User: The target is a TrkA-N domain-containing protein from Clostridium: MYNAIIGTGIFTKLLIENFIESNKNIILISNKDDLEKFKNDTSIIKKSLDIKNSKLIRYEILSKNYSKTIIYTDNDMLTLMLAESLKDIDNIYAIFNSKSINKLVTSNCNCLFIDEIFKKYFNEEIL

The starting antibody Fv, numbered sequentially along each chain, is: VH: QVQLVQSGAEVKKPGSSVKVSCKASGGDLSDLTIIWVRQAPGQGLEWMGRIDPYAGITNYAQKFQGRVTITADKSTTTAYMELSSLRSEDTAVYYCARMAVIGRVQTIVDWGQGTLVTVSS VL: DIQMTQSPSTLSASVGDRVTITCRASQSDERYFAWYQQKPGKAPKLLIYKASNLQSGVPSRFSGSGSGTEFTLTISSLQPDDFATYYCQQDWDGTITFGQGTKLEIK

Expert: All structures and binding changes discussed here are computed predictions, not measurements.

User: Does heavy-chain Arg104Ile with light-chain Tyr32Trp/Gly94Tyr make a better or worse binder? Arg104 salt-bridges target Asp90 and hydrogen-bonds to the nearby backbone. Tyr32 grazes the target, and Gly94 shares a backbone hydrogen bond with target Ser63.

Expert: A far worse one, by prediction. No reliable pose emerges, so the damage cannot be traced to one substitution. The starting design remains the parent sequence.

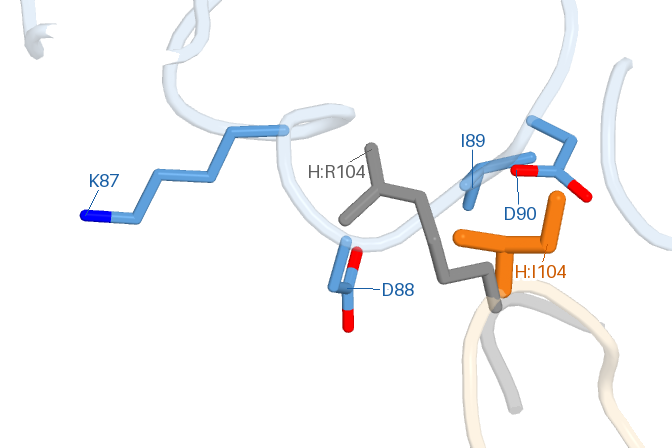
Heavy-chain Arg104Ile overlaid on the parent pose, with the old side chain gray, the new one orange, and target Lys87, Asp88, Ile89 and Asp90 blue. Only one of the repeated predictions is pictured each time, with dashes for its possible hydrogen bonds; the text counts only contacts that most of the models share.

User: What affinity change is expected for heavy-chain Ile57Leu/Gly103Ile/Arg104Val? Ile57 rests against target Leu56 and Tyr59, Gly103 has no steady partner, and Arg104 holds the target's Asp90 loop.

Expert: None to speak of is predicted, so the parent sequence stays. The pose changes, however: Leu57 meets target Leu35, Glu36, Lys39 and Lys46, Ile103 meets target Asn23, and Val104 meets target Ile20 and Asn23 through Asn25. This candidate therefore says little about the original site.

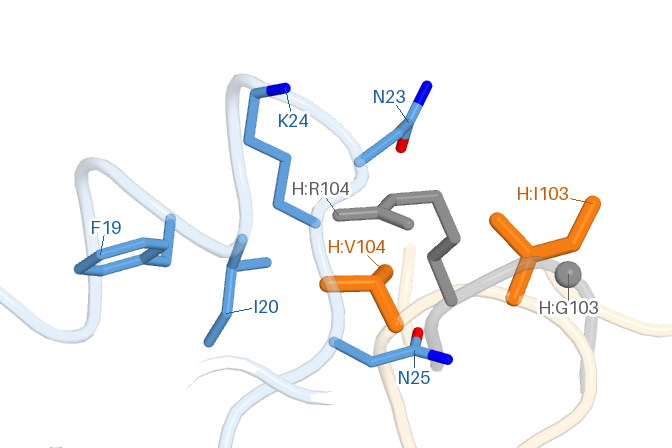
Heavy-chain Gly103Ile/Arg104Val near target Ile20, Asn23, Lys24 and Asn25, with the parent overlaid on the new pose.

User: Say whether heavy-chain Val101Gly with light-chain Asp91Pro hurts or helps. Val101 lies against target Leu62 and Asp88, and the Asp91 backbone hydrogen-bonds to target Asn65.

Expert: It hurts predicted binding badly and is discarded. With no dependable pose, the cause is an inference: glycine removes a packing side chain, while proline restricts the backbone and cannot donate a hydrogen bond.

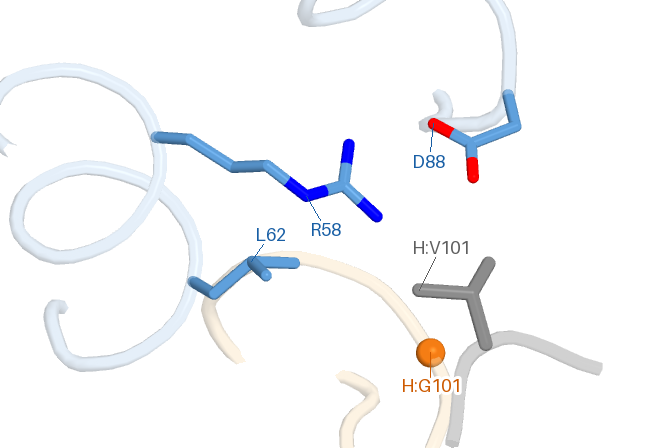
Heavy-chain Val101Gly overlaid on the parent pose beside target Arg58, Leu62 and Asp88.

User: Does heavy-chain Gly103His with light-chain Tyr32His gain affinity? Gly103 makes no lasting contact, and Tyr32 only brushes target Ile61, Lys64 and Asn65.

Expert: No, modelled affinity is about unchanged, and the parent sequence stands. His103 skims target Asp90, and His32 skims target Leu62, Lys64 and Asn65. Light-chain Asp29 picks up target Met1, while heavy-chain Tyr54 loses target Lys55. Both substituted positions seem peripheral enough to accept histidine.

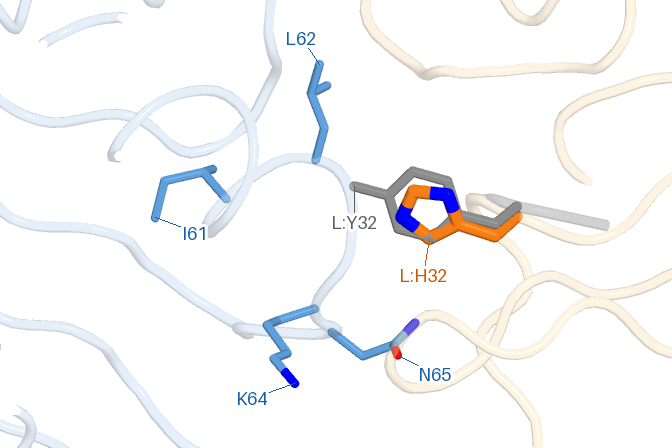
Light-chain Tyr32His with target Ile61, Leu62, Lys64 and Asn65.

User: Does light-chain Arg31Tyr bind more tightly or more loosely than the parent sequence? Arg31 hydrogen-bonds to the backbone of target Tyr66.

Expert: Much more loosely, the prediction says, with no credible pose, so arginine stays. This substitution alone is responsible. Arginine's long, flexible side chain suits donating to a backbone carbonyl, and a rigid tyrosine ring probably cannot match that geometry.

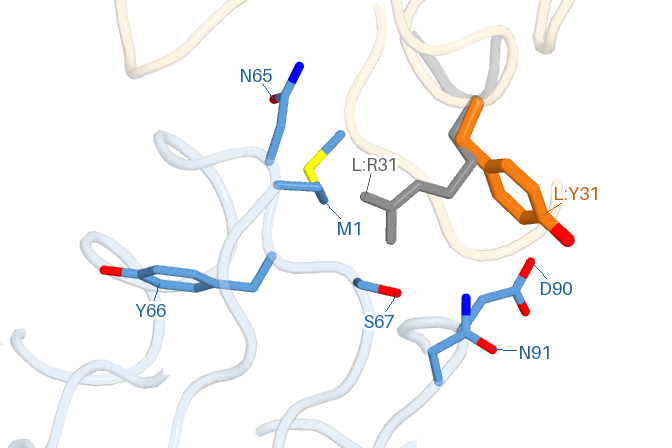
Light-chain Arg31Tyr with target Asn65, Tyr66, Ser67 and Asp90.

User: Would heavy-chain Asn59Ile/Gln106Trp with light-chain Arg31Gln leave binding unaffected? Asn59 hydrogen-bonds to target Tyr59, Gln106 leans on target Leu62, and Arg31 bonds to the target's Tyr66 backbone.

Expert: No, computed binding drops steeply, and the candidate is set aside without a trustworthy pose. A second loss on replacing Arg31 fits a need for arginine, although the other substitutions, including the bulky tryptophan, may contribute.

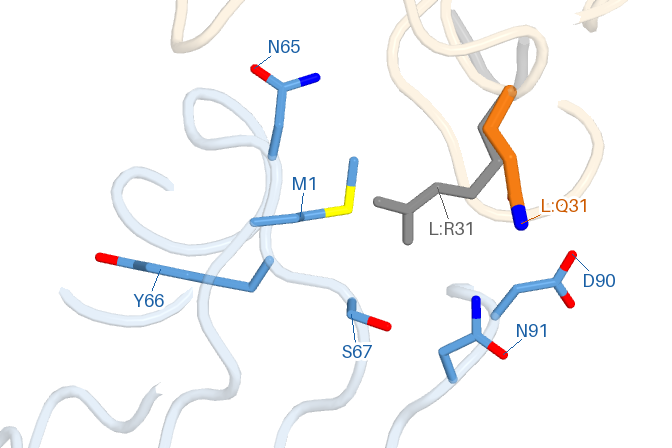
Light-chain Arg31Gln overlaid on the parent pose near target Asn65, Tyr66, Ser67 and Asp90.

User: Is the binder better or worse with heavy-chain Asp52Phe/Arg104Gly? Asp52 sits against target Tyr59, while Arg104 engages target Lys87 through Asp90, salt bridge included.

Expert: Better, as modelled, and this becomes the parent sequence. Phe52 contacts target Tyr59 and Ser63, and Gly104 bonds backbone to backbone with target Asp90. Light-chain Asp29 and Tyr32 also settle against target Met1 and Asn65, respectively. A ring plausibly suits the tyrosine better than a carboxylate does, but neither substitution can take sole credit.

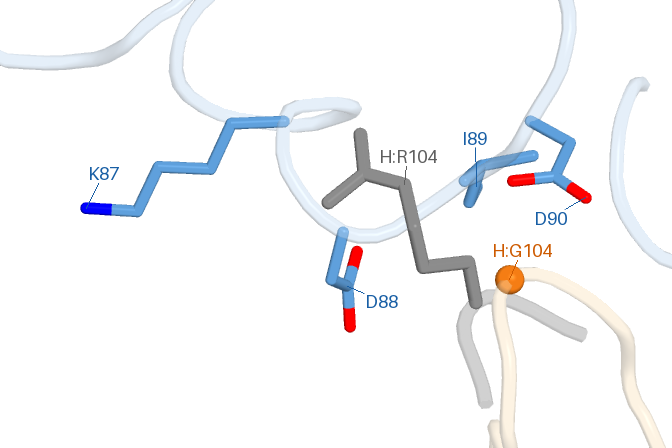
Heavy-chain Arg104Gly with target Lys87, Asp88, Ile89 and Asp90.

User: How is affinity expected to change with heavy-chain Thr33Ile/Phe52Trp/Gln106Leu? Thr33 grazes target Tyr59, Phe52 contacts target Tyr59 and Ser63, and Gln106 meets target Leu62.

Expert: An increase is predicted, and all three substitutions carry forward. Trp52 spans target Tyr59 and Leu62, Leu106 keeps the Leu62 contact, and Ile33 has no steady partner. Heavy-chain Asn59 regains its bond to target Tyr59, while light-chain Tyr32 eases off target Asn65. Fuller nonpolar coverage of the target helix may explain the joint gain.

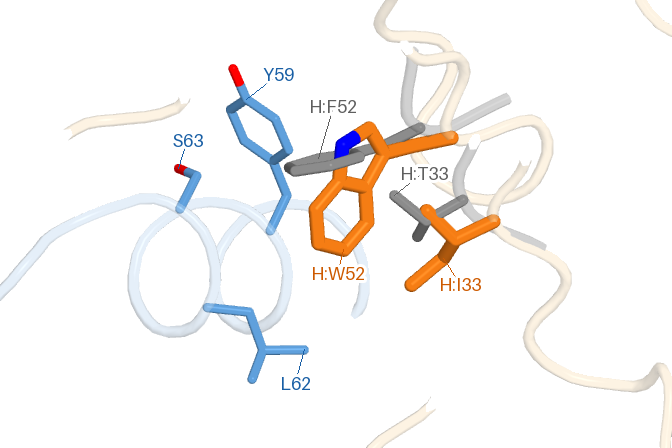
Heavy-chain Thr33Ile/Phe52Trp with target Tyr59, Leu62 and Ser63.

User: Does light-chain Asp29Leu/Asp93Pro/Gly94Ala help or hurt? Asp29 and the Asp93 backbone hydrogen-bond to target Asn65, Asp93 salt-bridges target Lys64, and Gly94 bonds to the target's Ser63 backbone.

Expert: It hurts predicted binding and is not kept. Leu29 touches target Asn65 without a hydrogen bond, Pro93 merely brushes target Ser63, and Ala94 preserves the backbone bond. Light-chain Tyr32 returns to target Asn65, while heavy-chain Asp31 loses packing against target Arg58. The missing polar bonds of the replaced aspartates are the likeliest cost.

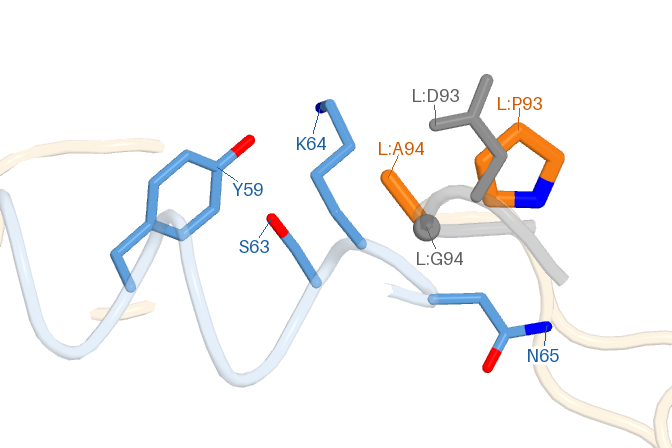
Light-chain Asp93Pro/Gly94Ala with target Tyr59, Ser63, Lys64 and Asn65.

User: Is heavy-chain Ile57Leu/Gly104Trp with light-chain Asp29Glu a gain-of-affinity candidate? Ile57 touches target Tyr59, Gly104 bonds to the target's Asp90 backbone, and Asp29 bonds to target Asn65.

Expert: No, expected affinity falls sharply, and the parent sequence stays. No convincing pose shows why. Tryptophan might crowd the loop that glycine approaches closely, but the two subtler substitutions cannot be cleared.

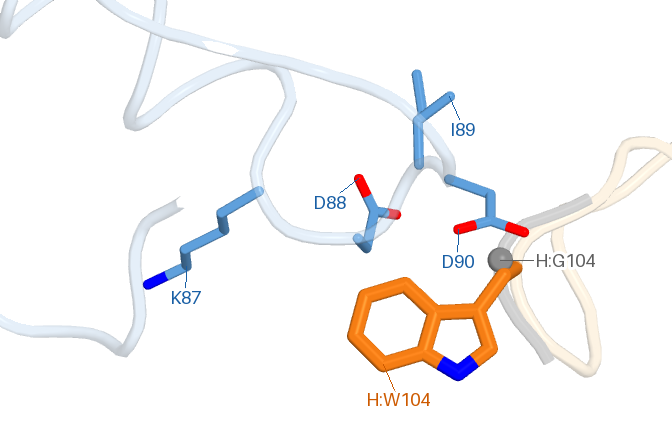
Heavy-chain Gly104Trp with target Lys87, Asp88, Ile89 and Asp90.

User: Is binding tighter or looser with heavy-chain Asp31Gln/Val101Lys/Gly103Arg? Asp31 salt-bridges target Arg58, Val101 contacts target Leu62 and Asp88, and Gly103 skims target Asp90.

Expert: Far looser in the prediction, so none is retained. The pose is unresolved, but removing an acid and adding two positive charges may be unfavorable near target Arg58, and lysine may suit target Leu62 poorly.

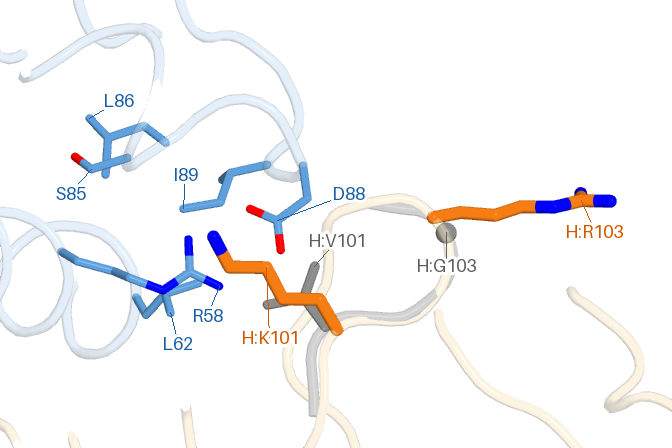
Heavy-chain Val101Lys/Gly103Arg overlaid on the parent pose near target Arg58, Leu62 and Asp88.

User: Is it true that heavy-chain Arg50His/Ile57Leu with light-chain Gln27Phe leaves binding unaffected? Arg50 brushes target Ser63, Ile57 rests on target Tyr59, and Gln27 has no stable contact.

Expert: No, modelled binding drops, and the parent sequence stands. His50 and Phe27 find no steady partner, and Leu57 scarcely reaches target Tyr59. Heavy-chain Asn59 loses its bond to that tyrosine, and heavy-chain Asp31 its packing against target Arg58. A looser hold on the helix is a plausible cause.

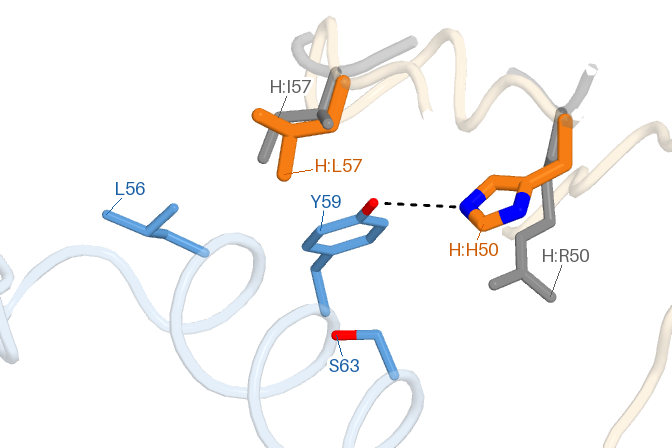
Heavy-chain Arg50His/Ile57Leu with target Leu56, Tyr59 and Ser63.

User: Does heavy-chain Trp52Met give a better or worse binder? Trp52 covers target Tyr59 and Leu62.

Expert: Neither; it is predicted to be comparable, so tryptophan stays. Met52 contacts target Tyr59 and Ser63. Heavy-chain Asp31 and Ile33 take over from Ile57 and Asn59 in engaging that tyrosine, heavy-chain Ser30 bonds to target Lys55, and light-chain Trp92 loses target Asn65. Nonpolar bulk seems to suffice here without a ring.

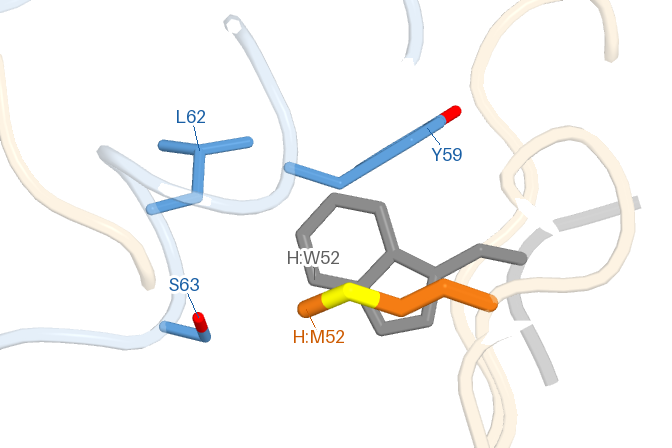
Heavy-chain Trp52Met with target Tyr59, Leu62 and Ser63.

User: What is the expected affinity change for heavy-chain Ile57Met? Ile57 lies against target Tyr59.

Expert: A predicted increase, and the substitution is kept. Met57 reaches both target Leu56 and Tyr59, probably because its longer, unbranched side chain can follow the helix surface. The gain comes despite heavy-chain Asn59 losing its hydrogen bond to target Tyr59.

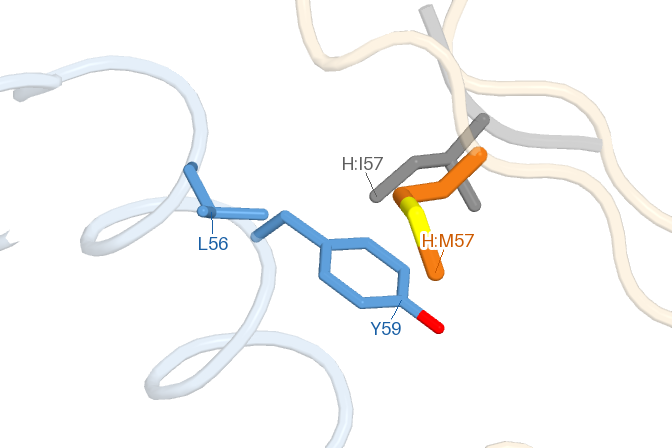
Heavy-chain Ile57Met with target Leu56 and Tyr59.

User: Which candidate is best overall?

Expert: The one carrying heavy-chain Thr33Ile/Asp52Trp/Ile57Met/Arg104Gly/Gln106Leu and an unchanged light chain. Its interface is confidently modelled, and it is predicted to bind far better than the start: VH: QVQLVQSGAEVKKPGSSVKVSCKASGGDLSDLIIIWVRQAPGQGLEWMGRIWPYAGMTNYAQKFQGRVTITADKSTTTAYMELSSLRSEDTAVYYCARMAVIGGVLTIVDWGQGTLVTVSS VL: DIQMTQSPSTLSASVGDRVTITCRASQSDERYFAWYQQKPGKAPKLLIYKASNLQSGVPSRFSGSGSGTEFTLTISSLQPDDFATYYCQQDWDGTITFGQGTKLEIK

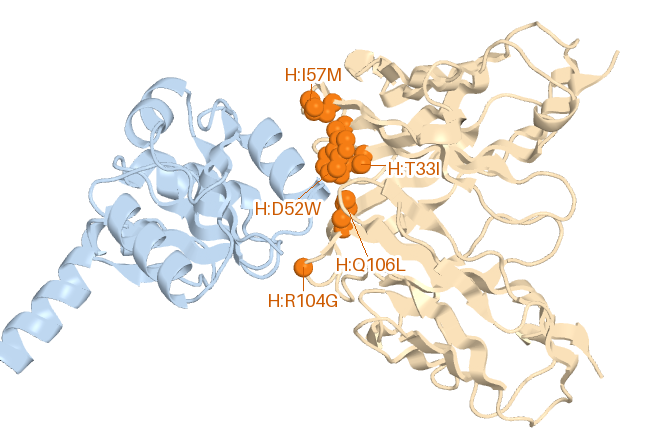
The final complex, with the target pale blue, the binder pale orange and side chains that differ from the start as orange spheres.

User: What does this target want from a binder?

Expert: The predictions favor nonpolar coverage of target Leu56, Tyr59 and Leu62. On the heavy chain, that means tryptophan or methionine at 52, methionine at 57, valine at 101 and leucine at 106, with glycine at 104 beside the target's Asp90 backbone. Only the Met57 gain is isolated.

Around that patch, they favor keeping the polar partners: heavy-chain Asp31 for target Arg58, and light-chain Asp29, Arg31, Lys50 and Asp93 for target Asn65, the Tyr66 backbone, Asp90 and Lys64, respectively.

The clearest thing to avoid is replacing light-chain Arg31. Less certainly, because the evidence comes from combined substitutions, the predictions disfavor proline at light-chain 91 or 93 and, on the heavy chain, leucine at 57, glycine or lysine at 101, and isoleucine or tryptophan at 104.